Interviewer: A loop tyrosine stands out in this site on the target, a VOC domain-containing protein. The binder is a nanobody.

The target sequence is: MKNRVTGIGGLFFKSDDPKAAKEWYKKHLGFNTDDYGSTFWWQNKEGNDCSTQWSPFTKDTSYFEPSKKDFMFNYRVENLVELLAELEKEGVTIVGEMQEFEYGKFGWILDNEGNKIELWEPIDAAFK

The starting nanobody is: EVQLVESGGGLVQAGGSLRLSCVASGITISDNTMAWYRQPPGNERDWVATILPFGKAYADSVKGRFTVSRDNAKNTLYLQMNSLEPEDTATYYCWDSTNKIWGQGTLVTVSS

This is the structural model for those sequences.
């Protein structure tokens, strides 16, 4: 596999009040916010539109489990099926099963410190 | 016991609106990836819309007409369907992709 991770796909964190946080970032940093957070569009070296999601979550969210950390990062990948197979051979903990949707494929792993990582093979246009 | 129960289907004239509900019991659906699928008579089940913990996505055929949402306090997923067409006639199913659970379905019939 030539490249595994191609970019940041998401920055997720626990917040005391996600609505108030989104309002603060909109007011003071100019984020374009919706119900879920903010989507940042950028272009890769080939000129393709790519997205990175910024989202506050309530503190009681289960989305970061089994990690106890207050954050989870999403990394963009080119071939998730192949990557998860290689990571499993390397002894990386796979969390749950890969999920495939019309907007891409998602998988989850734990790093060496137990941080949960979301891996995303994107179809960015589905989020426009 | 774990259940997803859809409701709100029925007969509606073309151009009309319906709101479907999917009430979850035995599980909490907040921050789950939830979806609506539909099965037209005599056809395979088609994806309609998904609500993710961080966003929403829609099939091209329903963009601009349908809205997926959730009310975590009521543990309920919604599908607001506007500008309905006869081609929207189908049994609509709620799907929890995190727990891999289907609802029983609710029939929507759109008459011309």
């Amino acid at each position: 596999m030539k490249n595994r991770v191609t970019g940041i796909g998401g920055l997720f964190f626990k917040s005391d009040d996600p609505k108030a946080a989104k309002e603060w970032y909109k007011k003071h940093l100019g984020f374009n916010t919706d119900d879920y957070g903010s989507t940042f569009w950028w272009q890769n070296k080939e000129g393709n539109d790519c997205s990175t999601q910024w989202s506050p979550f309530t503190k009681d969210t289960s989305y970061f489990e089994p990690s106890k950390k207050d954050f989870m990062f999403n990394y963009r990948v080119e071939n998730l099926v192949e990557l998860l197979a290689e990571l499993e051979k390397e002894g990386v903990t796979i969390v749950g099963e890969m999920q495939e949707f019309e907007y891409g494929k998602f998988g989850w792993i734990l790093d060496n410190e137990g941080n949960k990582i979301e891996l995303w093979e994107p179809i960015d246009a589905a989020f426009k | 016991e774990v259940q997803l129960v859809e409701s709100g289907g029925g007969l509606v004239q073309a151009g009309g609106s319906l709101r479907l509900s999917c009430v979850a019991s035995g599980i909490t659906i907040s921050d789950n990836t939830m979806a609506w699928y539909r099965q037209p008579p005599g056809n395979e089940r088609d994806w309609v819309a998904t609500i993710l913990p961080f966003g929403k996505a829609y099939a091209d055929s329903v963009k601009g007409r349908f809205t997926v949402s959730r009310d975590n306090a009521k543990n309920t997923l919604y599908l607001q369907m506007n500008s309905l067409e006869p081609e929207d006639t189908a049994t609509y199913y709620c799907w929890d992709s995190t727990n891999k659970i289907w609802g029983q379905g609710t029939l929507v019939t759109v008459s011309s």

How does it meet that tyrosine?

Designer: All structures and outcomes here are computed, and none is measured. With each chain numbered sequentially, not by an antibody scheme, the tyrosine is target Tyr103. It lies against the binder's framework Trp47 and against Thr50, Leu52 and Ala57 of CDR2, the second of three binding loops.

Interviewer: What happens with L52Y, in CDR2?

Designer: It comes out behind the starting design in the prediction. Binder Leu52 rests against target Tyr103 and Phe127, whereas the tyrosine version has no reliable placement on the target. The ring may be a poor shape for this space. The start remains the incumbent, the best design so far, on which each mutation is made.

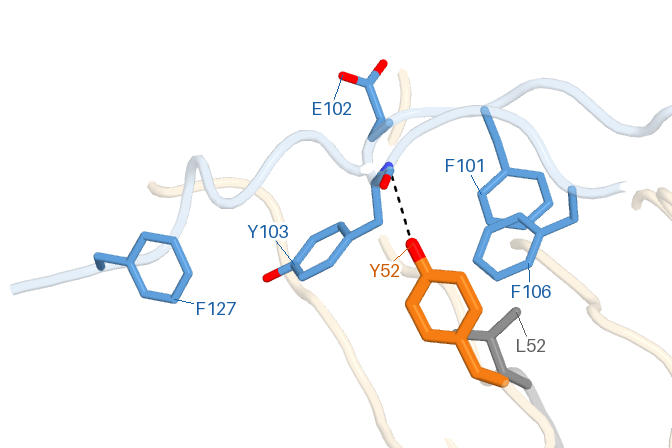
L52Y is shown near target Tyr103, Phe106 and Phe127, with the old side chain gray, the new one orange and target residues blue. The close-ups each come from a single predicted structure, whose polar contacts are dashed; the description keeps to bonds found in a majority of the models.

Interviewer: And K100H, in CDR3?

Designer: The prediction puts it level, so the incumbent stays. Binder Lys100 forms a salt bridge with target Glu97, while histidine finds no lasting partner. That suggests the bridge contributes little.

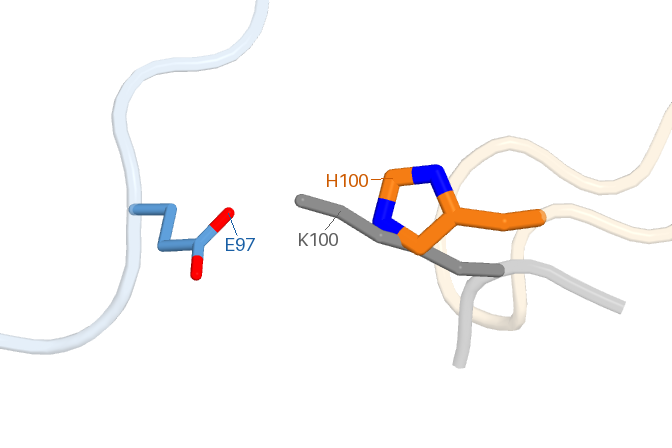
K100H is shown with target Glu97.

Interviewer: How does P53L fare in CDR2?

Designer: It comes out behind. Binder Pro53 nestles against target Phe57 and Tyr63, and with leucine the modelled complex becomes uncertain. Both residues are nonpolar, so proline's compact ring or its restraint on the backbone probably matters.

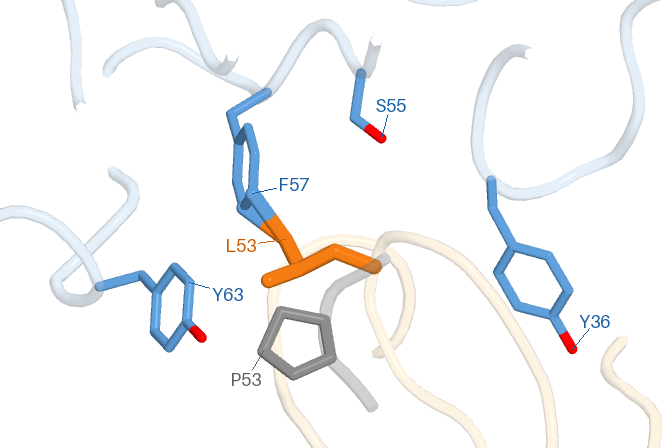
P53L appears beside target Tyr36, Phe57 and Tyr63.

Interviewer: What about D31M, in CDR1?

Designer: This mutation falls behind in the prediction. Binder Asp31 touches target Thr61 and hydrogen bonds to it, while methionine leaves the nanobody without a dependable position. Losing a good hydrogen bond acceptor is a plausible cause.

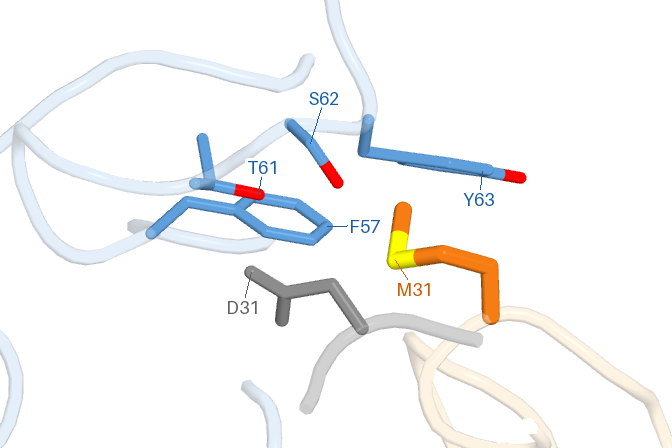
D31M is drawn with target Thr61, Ser62 and Tyr63.

Interviewer: Where does S97R, in CDR3, come out?

Designer: Behind the incumbent. Binder Ser97 sits against target Phe101, and no convincing arrangement is predicted with arginine. A long, charged side chain may be hard to accommodate beside that ring.

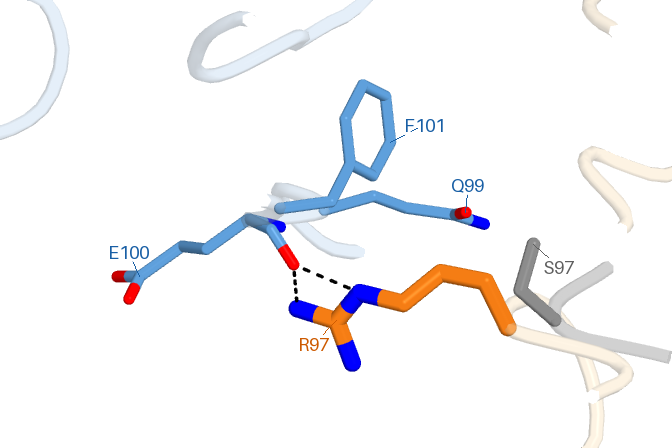
S97R is shown alongside target Gln99, Glu100 and Phe101.

Interviewer: What does F54M do in CDR2?

Designer: The prediction places it behind. Binder Phe54 reaches a pocket lined by target Phe12, Gln53, Tyr63 and Phe106. With methionine, how the proteins meet is unclear. A flexible chain probably cannot replace a broad, flat ring among these aromatics.

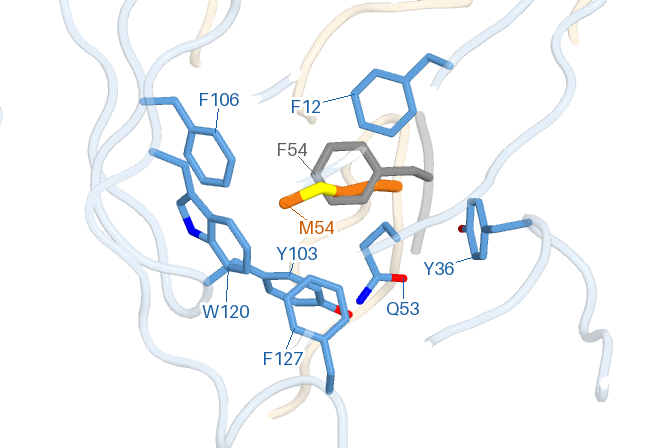
F54M appears among target Phe12, Gln53, Phe106 and Trp120.

Interviewer: Back in CDR1, how about D31R?

Designer: Arginine comes out behind. It reverses the charge of the aspartate that bonds to target Thr61, and the model settles on no trustworthy complex. Taken with methionine, this suggests the position prefers a short hydrogen bond acceptor to a long side chain.

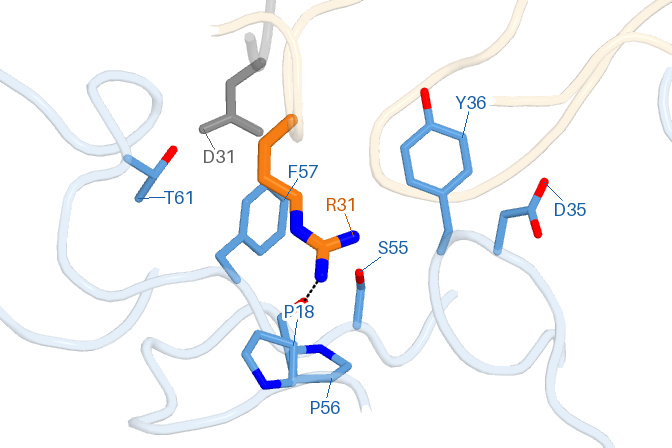
D31R is drawn near target Asp35, Phe57 and Thr61.

Interviewer: And L52K, in CDR2?

Designer: It ends up behind in the prediction. Leucine's fit against target Tyr103 and Phe127 gives way to an uncertain placement. The likely cost is putting a charge against aromatic surfaces that suit a nonpolar partner.

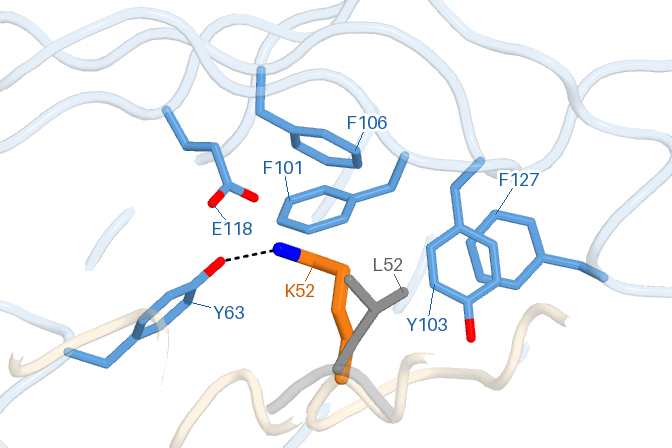
L52K is shown with target Tyr103, Glu118 and Phe127.

Interviewer: Next door, what comes of P53R?

Designer: That one also comes out behind. Proline lies against target Phe57 and Tyr63, but the arginine version cannot be placed with confidence. As with leucine, extra bulk or a looser loop could be responsible, so charge need not be the explanation.

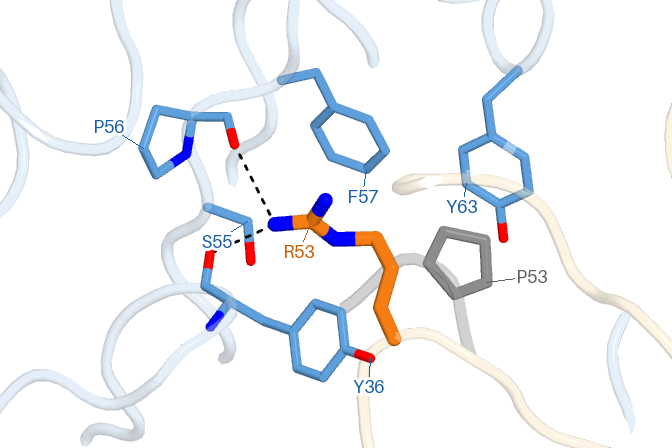
P53R appears near target Ser55, Phe57 and Tyr63.

Interviewer: How does the round with K100R, in CDR3, go?

Designer: It comes out about even and is not kept. Arginine retains the positive charge but not the salt bridge to target Glu97, and binder Trp47 loses contact with target Tyr103. Again the bridge looks dispensable.

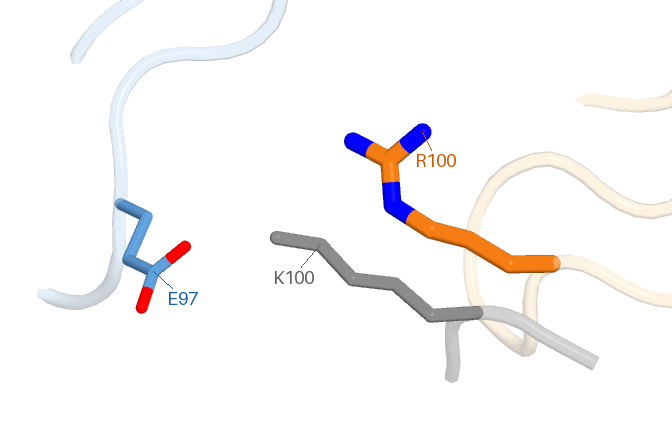
K100R is drawn beside target Glu97.

Interviewer: What about T33F, in CDR1?

Designer: It comes out ahead in the prediction and becomes the incumbent. Binder Thr33 touches only target Phe101, while phenylalanine also reaches Tyr63, Tyr103, Phe106 and Trp108. The ring appears to fill an aromatic hollow that threonine leaves mostly empty. The design advances even though the salt bridge from binder Lys100 to target Glu97 disappears.

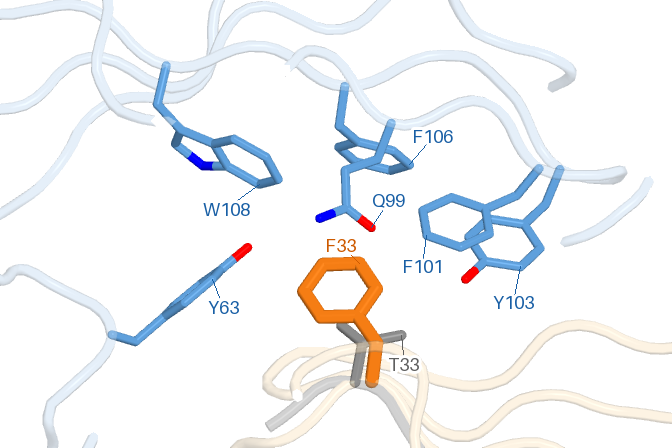
T33F is shown among target Tyr63, Phe101, Tyr103, Phe106 and Trp108.

Interviewer: With T33F carried forward, what does L52P do in CDR2?

Designer: It comes out behind the new incumbent. Leucine presses on target Tyr103 and Phe127, whereas proline only grazes Tyr36 and Tyr103. Together with tyrosine and lysine, this points to a need for a medium-sized nonpolar side chain with enough reach.

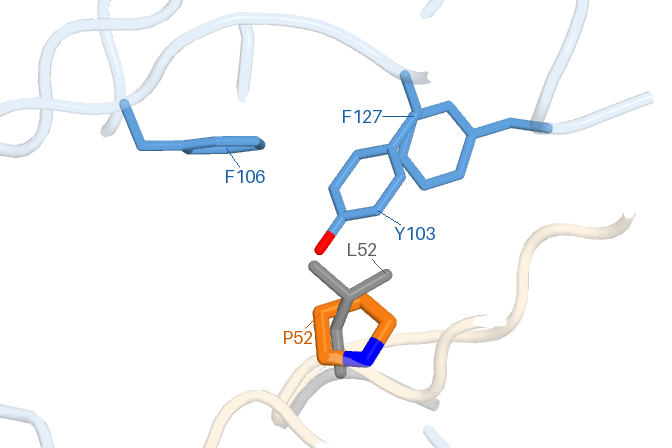
L52P appears with target Tyr103, Phe106 and Phe127.

Interviewer: And A57S, further along that loop?

Designer: The prediction has it behind. Binder Ala57 now contacts target Tyr103 and Ala126, and serine keeps only Tyr103. Binder Phe33 and Trp47 also lose target Tyr103, and binder Leu52 loses target Phe127. There are gains: binder Phe54 meets target Phe127, binder Lys56 makes a backbone hydrogen bond to target Tyr103, and binder Ser97 bonds to target Gln99. The lost packing seems to outweigh them.

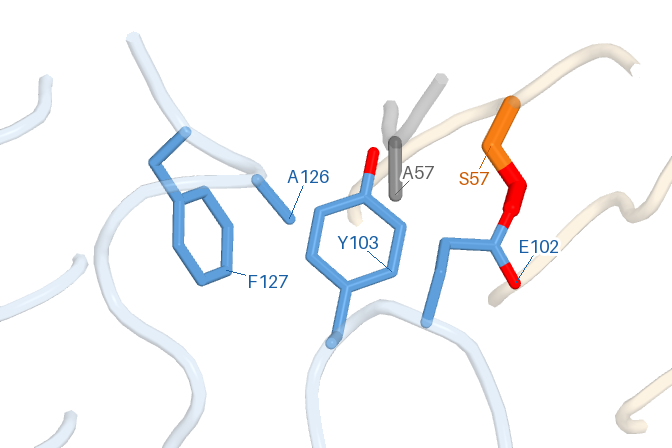
A57S is drawn near target Tyr103, Ala126 and Phe127.

Interviewer: Still in CDR2, how does P53Y compare?

Designer: It comes out far behind in the prediction. Proline's fit against target Phe57 and Tyr63 is replaced by no credible docking. Aromatic neighbours evidently do not guarantee room for another ring. Leucine, arginine and tyrosine all add bulk and remove proline's backbone restraint, so those explanations cannot be separated.

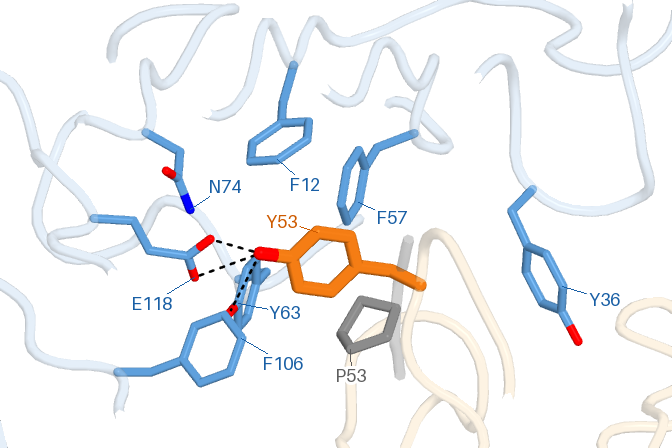
P53Y is shown among target Phe12, Tyr36, Phe57 and Tyr63.

Interviewer: What of F54L, just beside it?

Designer: Leucine comes out behind. It keeps target Phe12 and picks up Phe57, but gives up packing against Gln53, Tyr63 and Phe106. Binder Phe33, Trp47 and Thr50 all lose target Tyr103. Binder Thr50 and Leu52 gain target Phe101, and binder Lys56 gains a backbone hydrogen bond to target Tyr103, apparently without making up the difference. Like methionine, leucine probably underfills the pocket.

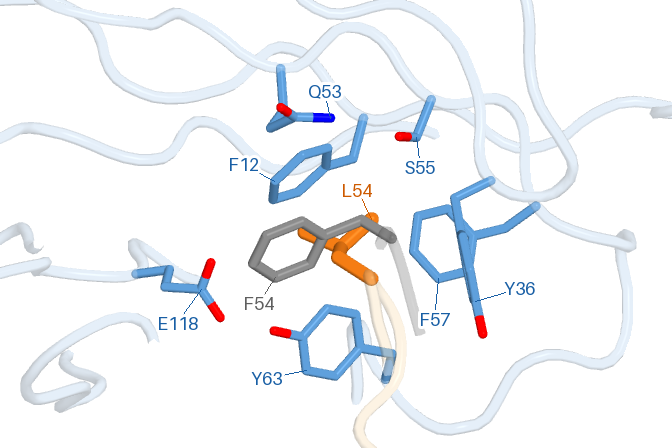
F54L appears with target Phe12, Gln53, Phe57 and Tyr63.

Interviewer: How does Y58G fare, at the end of CDR2?

Designer: It comes out ahead in the prediction, making T33F/Y58G the incumbent. Binder Tyr58 only brushes target Ala126, while glycine forms a hydrogen bond with it, backbone to backbone. Binder Leu52 also gains target Phe106, and binder Arg70 meets target Tyr36. Removing a bulky, little-used side chain may let the main chain approach this target helix, perhaps helped by glycine's flexibility.

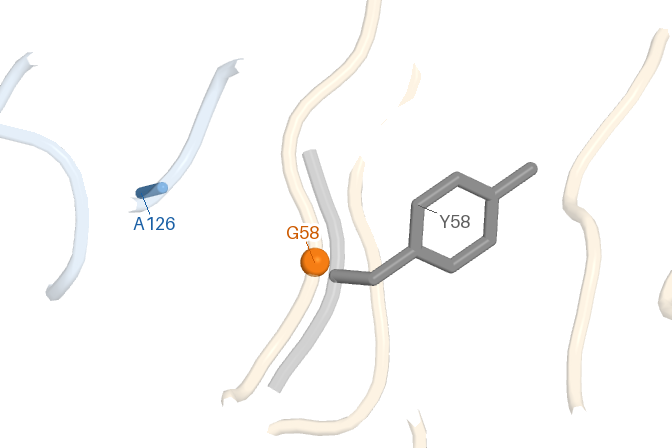
Y58G is drawn with target Ala126.

Interviewer: On that background, what happens with F54W in CDR2?

Designer: Tryptophan comes out ahead in the prediction and is kept. It preserves phenylalanine's packing against target Phe12, Gln53, Tyr63 and Phe106, along with the backbone hydrogen bond to Gln53. It also reaches target Phe57, Trp120 and Phe127, and hydrogen bonds to Tyr63 and Glu118. The larger ring system probably fills the pocket more completely, and its NH offers a donor that phenylalanine, leucine and methionine side chains lack.

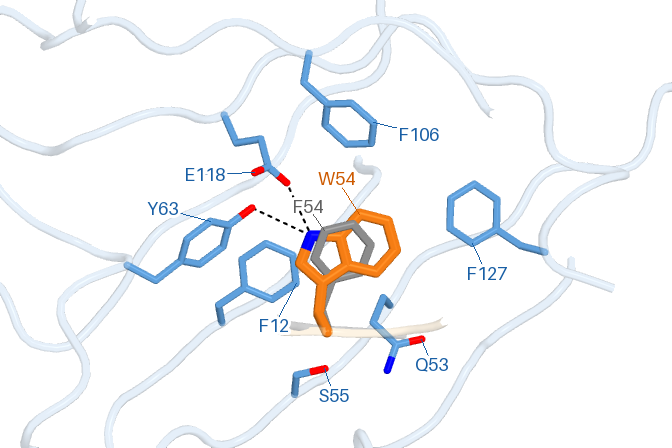
F54W is shown among target Phe12, Gln53, Tyr63, Phe106, Glu118 and Phe127.

Interviewer: And T50S, at the start of CDR2?

Designer: The prediction is essentially unchanged, so threonine stays. Both residues lie against target Tyr103, which suggests that threonine's extra methyl group adds little.

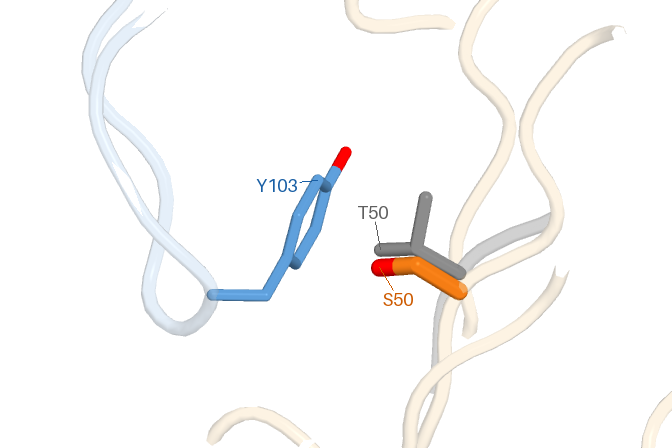
T50S appears beside target Tyr103.

Interviewer: Which design is best overall?

Designer: T33F/F54W/Y58G, which comes out far ahead of the start and has a confidently predicted interface.

Its sequence is: EVQLVESGGGLVQAGGSLRLSCVASGITISDNFMAWYRQPPGNERDWVATILPWGKAGADSVKGRFTVSRDNAKNTLYLQMNSLEPEDTATYYCWDSTNKIWGQGTLVTVSS

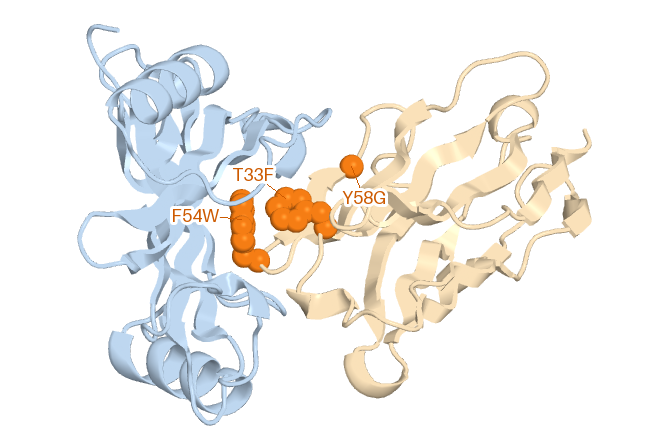
The whole final complex is shown with the target pale blue, the binder pale orange and the side chains that differ from the start as orange spheres.

Interviewer: What does this target want from a binder?

Designer: The predictions favor filling its aromatic surface with rings at particular places. Phenylalanine at binder position 33 suits the patch around target Phe101, Tyr103 and Trp108. Tryptophan at binder position 54 suits the pocket around target Phe12, Tyr63 and Phe106, where Glu118 offers a polar partner.

Around those rings, they favor modest size. The binder does best with nonpolar Leu52, compact Pro53, small Ala57, and Gly58, whose backbone pairs with that of target Ala126. Binder Asp31 supplies a short polar group that bonds to target Thr61 and Ser62 in the final model. The binder's framework takes part too, with Tyr37 and Trp47 meeting target Glu102, although no round tests them.

Binder position 50 tolerates serine, and position 100 tolerates histidine or arginine, with no predicted gain. What the predictions disfavor on the binder is a long side chain at 31 or 97, a ring or positive charge at 52, anything bulkier than proline at 53, a smaller nonaromatic residue at 54, and a hydroxyl at 57.